# Side-chain substitutions in a nanobody against glutamine cyclotransferase

The target was glutamine cyclotransferase from Actinomycetes.

Target sequence: MTGRRHLVPALLAVAWLVTACSPQSPVAAGASGADLRVEILRTLDHDPNAFTQGLEIDGTELLEGTGRPGESWVQATDLASGTVRARADLPSPLFGEGITVSGDTVWQLTWRDGVAVARDRATLAEQRRVPFDGEGWGICALPDALVTSDGSPTLTFRDPVTFEPRRTVQAVRDGNPLGRLNELECADDGAVYANVWTTDTFVRIDPSDGRVTAEIDATVLRDALPPGPRDVDVLNGIAQIPGTDHFLVTGKYWPRMFEVRFVP

Starting nanobody, numbered sequentially along the chain: QLQLVESGGGLVQPGGSLRLSCEASGSTFGINYMAWYRQAPGKQRELVAFIPDDGFTDYADSVKGRFTISRDNAKNTVYLQMNSLRPEDTAIYYCAASVVTGLTVTEHWGKGTPVTVSS

Predicted starting complex, target first:
């Protein structure tokens, strides 16, 4: 009778790699514990100097917001041609964060500057600032609210005109608070999608109660990045292509963005 | 009035180390984060590192792994430890602070401290 010992070595190697939870993990198997994975449909160029903090598609335009003092801006680009239509710099020392469109306003968060900036949608010119407490990370617009993240499990729902907080939920996965919520996308399916900072993971969140309804393995994206003159940073940036189940996604200083869908 | 005073610059050989200090004095209320910038002759001023009151530090790609920013809140002082120095690190190094008062966000600068890396 022949022993069946040759199946064990492959499982041990996969287990060893799980502890390395880094962007460079050479994972031999698919998503570990994830509900969905990313399927790449197209690859597009991305500005490798963009420290991406927010991404949104509105009509035919891609809006991108960036961070770091002296490197922060908001830009509107025609998706079909790639032509920049408008750009507004956020002057130093402000640290730009997430952006979203709500009606005729583009909102831009700041990381720790205690303000959010309301901008004209057409020109991107600053119209006013509002105070807000704590850190600003991600933002997206539901029909009747803005949703913000701050790196904790908390999602804050805000009045889209005054920015005043109305309610919060805690993101929970399998009974545990899920923190490091970063860039947000409020999608047509009624869910909030979030980057989980420092990981190659998106999560899908039910905004009514904060329940995480899916974990999405995006490790294929980092593996698809070409070598370049600049080290890439974290996965960050998600925008639904309106009327589809497709998303544009990117990362900080990534030379690419990707059109993707999320599949089992 | 917030004042920022840098010290610790000088001449150093390649591979050497320097530690820069930035002391904040006067009206230090409302400082959000502090940062080091540098400007080489004929170049634009660039961010080197920053440190908030609370949270994560960050670094320019060109200095990651060689430079470390830290702070001593009891002394209102921010440090930049610069190791494995290269000729390309030659610049005037400036301390800056972001100060938040209500909806007004202002930037304050020190006068700078020169660093020369040369054999």
């Amino acid at each position: 009778m022949t022993g069946r010992r040759h199946l064990v070595p492959a499982l041990l190697a996969v287990a060893w790699l799980v502890t390395a939870c880094s962007p460079q993990s050479p994972v031999a198997a698919g998503a570990s514990g994830a509900d969905l994975r990313v399927e790449i449909l197209r690859t597009l160029d991305h500005d490798p100097n963009a420290f991406t903090q927010g991404l949104e598609i509105d009509g035919t335009e891609l809006l991108e917001g960036t961070g770091r003092p002296g490197e922060s801006w908001v830009q509107a680009t025609d998706l079909a041609s790639g032509t920049v239509r408008a750009r507004a710099d956020l002057p130093s020392p402000l640290f730009g964060e997430g952006i979203t469109v709500s009606g005729d306003t583009v909102w831009q968060l700041t990381w720790r500057d205690g303000v959010a900036v309301a901008r004209d949608r057409a020109t991107l010119a600053e119209q006013r600032r509002v105070p807000f407490d704590g850190e600003g990370w991600g933002i997206c617009a539901l029909p009747d609210a803005l949703v913000t993240s701050d790196g904790s499990p908390t999602l804050t729902f805000r009045d889209p005109v005054t920015f005043e907080p109305r309610r919060t939920v805690q993101a929970v996965r399998d009974g545990n608070p899920l923190g490091r919520l970063n860039e947000l996308e409020c999608a047509d399916d009624g869910a909030v999608y979030a980057n989980v900072w420092t990981t190659d993971t998106f999560v899908r969140i039910d905004p009514s109660d904060g329940r995480v309804t899916a974990e999405i393995d995006a490790t294929v994206l980092r593996d698809a990045l070409p070598p370049g003159p600049r080290d890439v940073d974290v996965l960050n940036g998600i925008a639904q292509i309106p009327g589809t189940d497709h998303f544009l996604v990117t990362g900080k200083y990534w030379p690419r963005m990707f059109e993707v869908r999320f599949v089992p | 009035q917030l004042q920022l005073v840098e010290s610790g610059g000088g001449l150093v050989q390649p591979g050497g180390s320097l530690r820069l200090s930035c002391e904040a004095s006067g009206s230090t209320f409302g400082i959000n984060y502090m940062a080091w910038y540098r400007q080489a002759p004929g170049k634009q001023r660039e961010l080197v590192a920053f440190i908030p009151d609370d949270g994560f530090t960050d670094y320019a790609d060109s200095v990651k792994g060689r430079f470390t920013i830290s702070r001593d809140n009891a002394k209102n002082t921010v440090y930049l430890q610069m190791n494995s120095l290269r000729p390309e690190d030659t610049a005037i190094y400036y301390c800056a602070a972001s100060v938040v008062t209500g909806l007004t966000v202002t930037e304050h600068w020190g006068k700078g401290t020169p660093v020369t890396v040369s054999s």

Every structure and outcome here was computed, and no affinity was measured.

## The CDR loops and target P93

The first variant, D53P/F56I/S98Y, had greatly reduced predicted binding compared with its parent, the starting nanobody. In the parent's CDR2, D53 grazed target R112 and F56 rested on target W197, while S98 in CDR3 lay against target P93. The variant could not be placed reliably on the target. Proline may have strained CDR2, or tyrosine may have crowded P93, but the effects could not be separated.

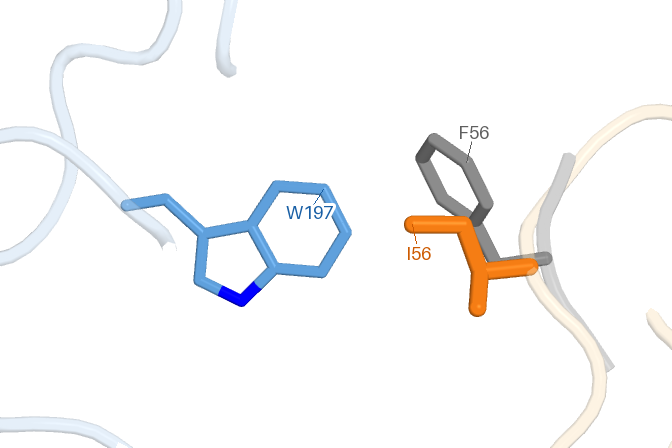
F56I near target W197, with the variant laid onto the parent's pose, the old side chain in gray, the new one in orange and the target in blue. Each close-up shows one of several predicted models, with close polar atoms joined by dashes; the text goes by what most predictions agree on, which may be fewer bonds.

With Y33W/F50M/E107M, predicted binding improved. In CDR1, W33 still lay against target P69 and P93 but lost the tyrosine's hydrogen bond to the P93 backbone. In CDR2, the flexible, nonpolar M50 kept the contacts with target F95 and W111. In CDR3, M107 retained target P93 but gave up a hydrogen bond to target S92, and framework D61 came near the like-charged target D233. These contacts did not explain the gain. This variant became the parent.

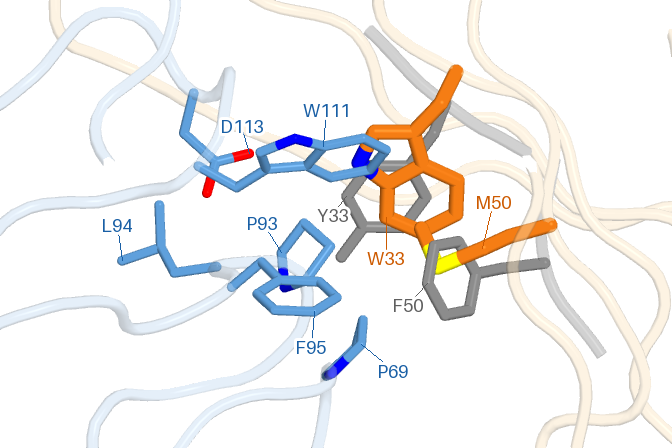
Y33W and F50M with target P69, P93, F95 and W111.

P52L/S98Y/L103I sharply reduced predicted binding and left no dependable pose. Binder P52 had nestled against target W111 and R112, and S98 had only skimmed target P93 and D113. Binder L103 had touched target V115 and P131, with a backbone hydrogen bond to target R129. Isoleucine branches closer to the backbone and may have fitted these strands poorly, though either other substitution could have been responsible.

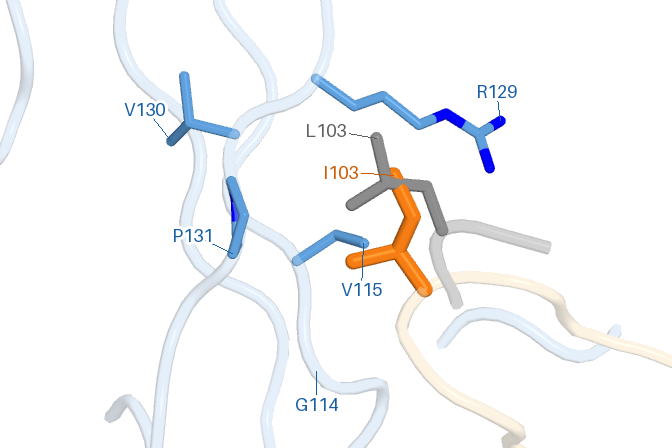
L103I laid onto the parent's pose, beside target V115, R129, V130 and P131.

## Around target R112, D113 and W197

Predicted binding was also much reduced for N32Y/F56S/T106V. The parent's N32 had hydrogen-bonded to target D113 and the backbone of target R112, a job suited to a short amide. Its F56 had leaned on target W137 and W197, whereas T106 hardly reached target P93. The variant's placement was uncertain, but lost hydrogen bonds and lost aromatic packing were both plausible costs.

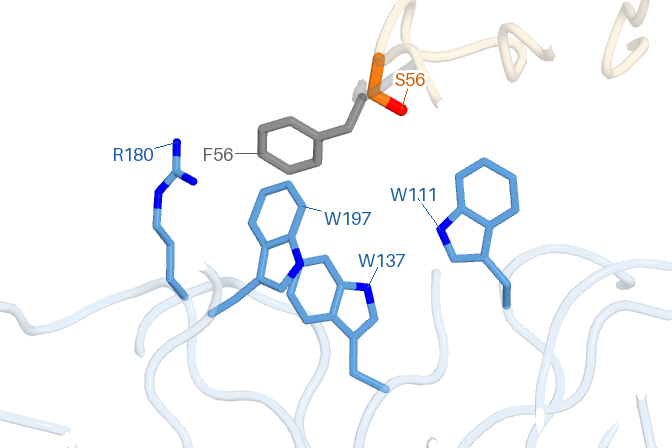
F56S overlaid on the parent's pose, with target W111, W137, R180 and W197.

The F56L/V100W/L103F variant showed a large reduction in predicted binding, and no convincing complex emerged. It removed the binder's ring beside target W137 and W197 and enlarged two CDR3 residues: V100, next to target D113, and L103, on target V115 and P131. The new rings may have been too bulky for these sites.

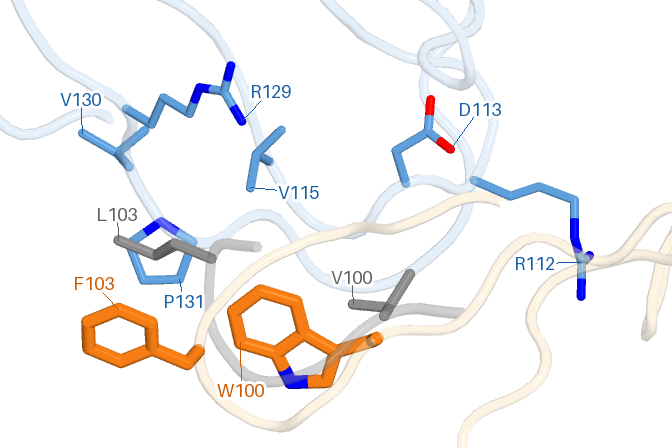
L103F and V100W laid onto the parent's pose, near target D113, V115 and P131.

Combining N32L/F56I/M107E strongly reduced predicted binding, again without a reliable pose. Leucine resembles asparagine in size, but its side chain could not reproduce the hydrogen bonds from binder N32 to target R112 and D113. That was only one possible cause, since the binder residues facing the two target tryptophans and target P93 changed too.

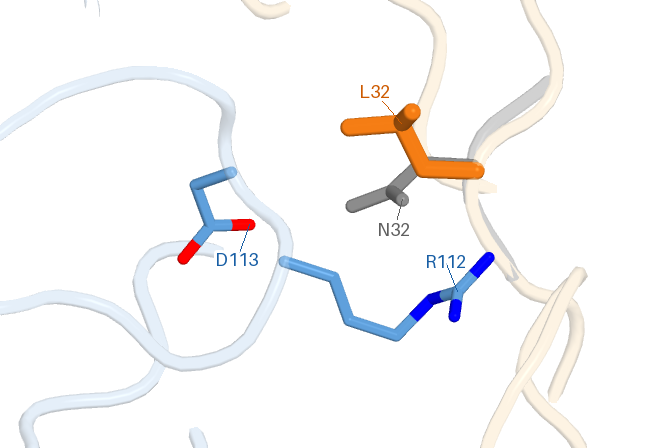
N32L overlaid on the parent's pose, beside target R112 and D113.

For N32R/P52L/D58E, predicted binding fell far below the parent's. Binder D58 had formed a salt bridge with target R68, and glutamate kept the charge while lengthening its reach. Arginine at binder position 32 may have been repelled by target R112, and leucine replaced the compact proline against target W111. The modelled pose was too uncertain to distinguish these effects.

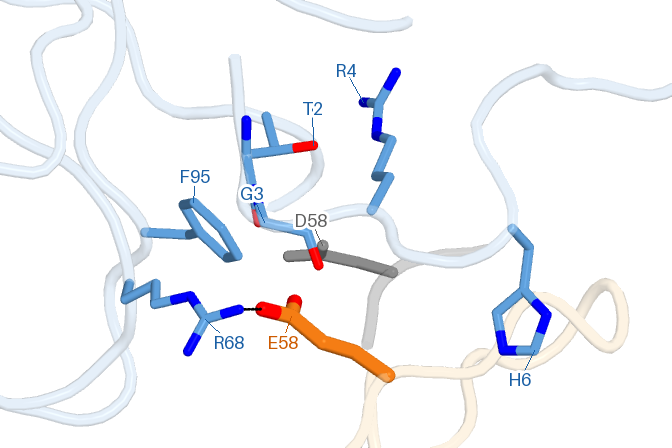
D58E with target R4, H6, R68 and F95.

F56L/V100Y/V105L likewise reduced predicted binding by a wide margin and gave no trustworthy placement. The parent's V105 had fitted against target P93 and L94, and V100 against target D113. Enlarging both may have crowded CDR3, while CDR2 again lost its ring beside target W137 and W197.

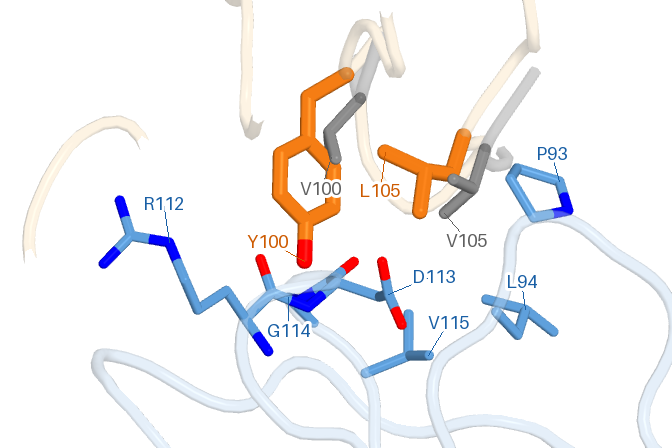
V105L and V100Y laid onto the parent's pose, with target P93, L94 and D113.

## Charge and packing along target W111 to D113

P52F/F56D/M107E improved predicted binding. Binder F52 kept the proline's partners, target W111 and R112, now offering them an aromatic face. Binder D56 traded the contacts with target W137 and W197 for salt bridges to target R5 and R112, despite lying near the acidic target E135. The restored E107 regained its hydrogen bond to target S92.

Elsewhere, binder L103 added target V130, and D61 no longer sat close to target D233, although N32 stopped packing against target R112 and M50 against target W111. The new polar pairings may have outweighed the lost packing, but no substitution could be credited alone. An aromatic residue at position 56 was evidently dispensable in this combination. All three substitutions were carried into the new parent.

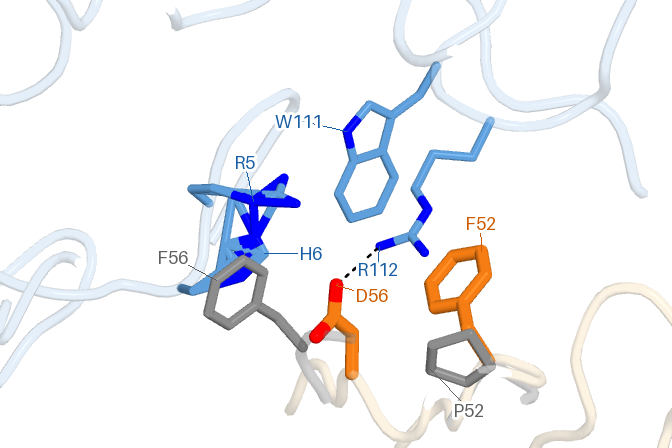
F56D and P52F near target R5, H6, W111 and R112, with the old binder laid onto the new pose.

On its own, V100N greatly reduced predicted binding. Binder V100 had only brushed target D113, whereas N100 hydrogen-bonded to its backbone. However, the pose shifted and binder L103 lost contact with target V115. The added hydrogen bond seemed to come at the expense of nearby nonpolar packing, a reminder that a residue with little direct contact can still influence how a binder sits.

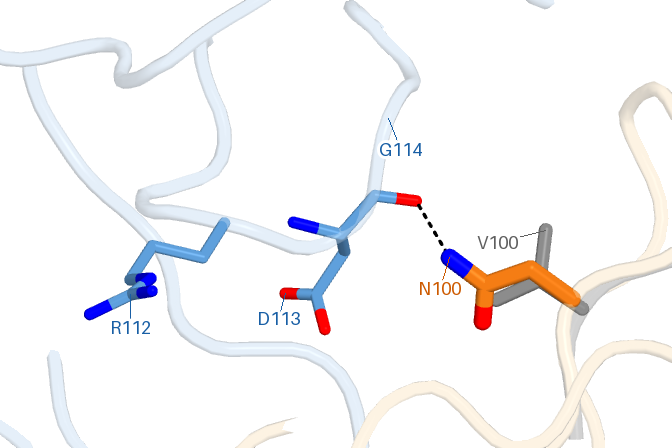
V100N beside target R112, D113 and G114.

A large reduction in predicted binding followed D56E/D58G/L103I. Binder E56 kept the salt bridge to target R112 but lost the one to target R5, instead bonding to that residue's backbone and lying against target R4 and R5. Binder position 58 had no stable contact in either this parent or the variant, though glycine may have loosened CDR2. Binder I103 retained target V115 and P131 but lost V130 and R129, including the backbone hydrogen bond. The pose also moved, so even conservative substitutions may have disturbed the fit.

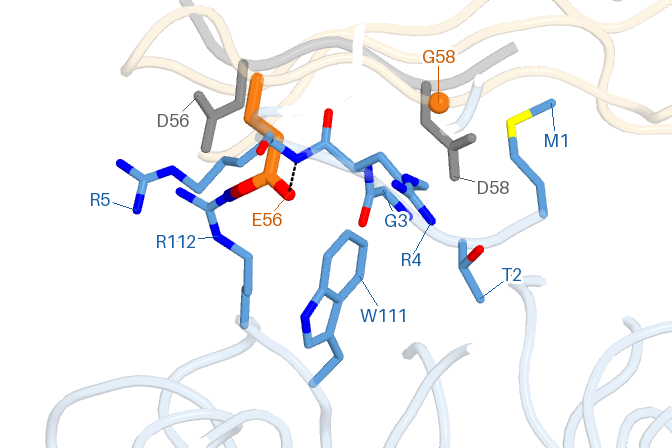
D56E and D58G with target R4, R5, W111 and R112.

## The target's P69 and P93 loops and neighboring sites

W33Y/D56I/L103W severely reduced predicted binding, leaving no credible pose. The parent's W33 had covered target P69 and P93. Isoleucine could not replace the salt bridges from binder D56 to target R5 and R112, and tryptophan may have overfilled the site of binder L103 on the target strands.

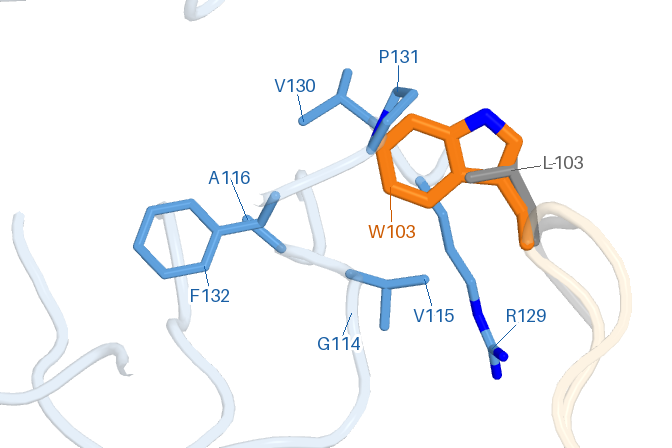
L103W overlaid on the parent's pose, near target V115, R129, V130 and P131.

With W33Y alone, predicted binding improved. Binder Y33 gave up contact with target P69 but stayed against target P93 and recovered the hydrogen bond to its backbone. Framework Y37 also gained a hydrogen bond to target S92. Tyrosine probably suited this loop by supplying both a ring for the proline and a hydroxyl for the backbone.

This result pointed to D56I, L103W or both as the source of the preceding loss. It also suggested that the earlier gain with Y33W had come from the accompanying substitutions, although the background differed. The variant became the parent.

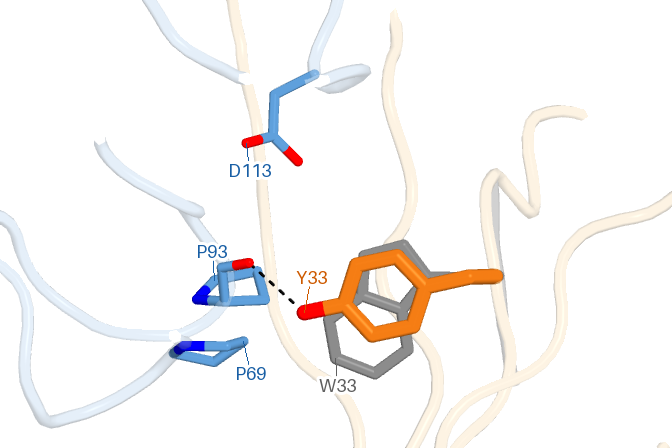
W33Y with target P69, P93 and D113.

M50W/D56V/V100G left predicted binding much reduced. Binder W50 kept the methionine's contacts with target P69 and F95 and added target R68. Binder V56 lost the salt bridge to target R112 and made only glancing contact, while G100 had no stable partner. Although binder G102 gained a backbone hydrogen bond with target D113, Y37 lost its bond to target S92, and L103 lost target V115 and V130. These losses plausibly outweighed the additions, and the parent was kept.

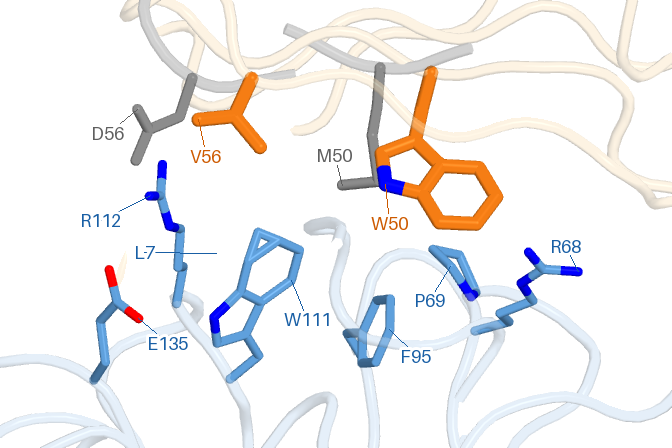
M50W and D56V among target R68, P69, F95, W111 and R112.

## The whole interface

The best design carried F50M/P52F/F56D, with positions 33 and 107 back at their starting residues. Its predicted binding was greatly improved over the start, and its interface was modelled with confidence.

Final nanobody: QLQLVESGGGLVQPGGSLRLSCEASGSTFGINYMAWYRQAPGKQRELVAMIFDDGDTDYADSVKGRFTISRDNAKNTVYLQMNSLRPEDTAIYYCAASVVTGLTVTEHWGKGTPVTVSS

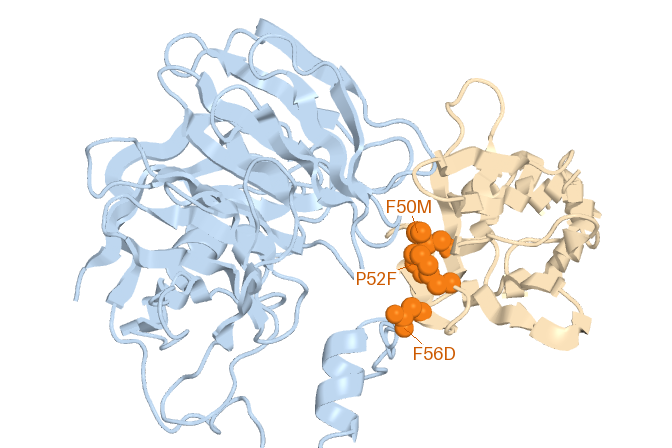
The final complex, with the target in pale blue, the binder in pale orange and the side chains that differ from the start as orange spheres.

Around target S92 to L94, the predictions favored close packing combined with hydrogen bonds. Tyrosine at binder position 33 had the most direct support, having been compared with tryptophan in isolation. Binder Y37 and E107 bonded to target S92, while the small S98 and V105 fitted against target P93. Nearby, the nonpolar binder residues L47 and M50 covered target P69, with M50 also reaching target F95.

At target R112, the favored binder offered an amide at 32, an aromatic ring at 52 and short acids at 54 and 56, although none was tested alone. Two like-charge pairings remained: binder D56 near target E135, and binder D61 once more near target D233. On the target strands bearing V115 and R129 to P131, the predictions favored leucine at binder position 103, with valine kept at 100.

The clearest substitution to avoid was V100N. Replacing binder N32 or L103, placing an aliphatic residue at 56, or adding large rings at 98 or 100 also accompanied reduced predicted binding, though only in combinations. Overall, the predictions favored new polar contacts when the packing of CDR3 on the target strands was preserved.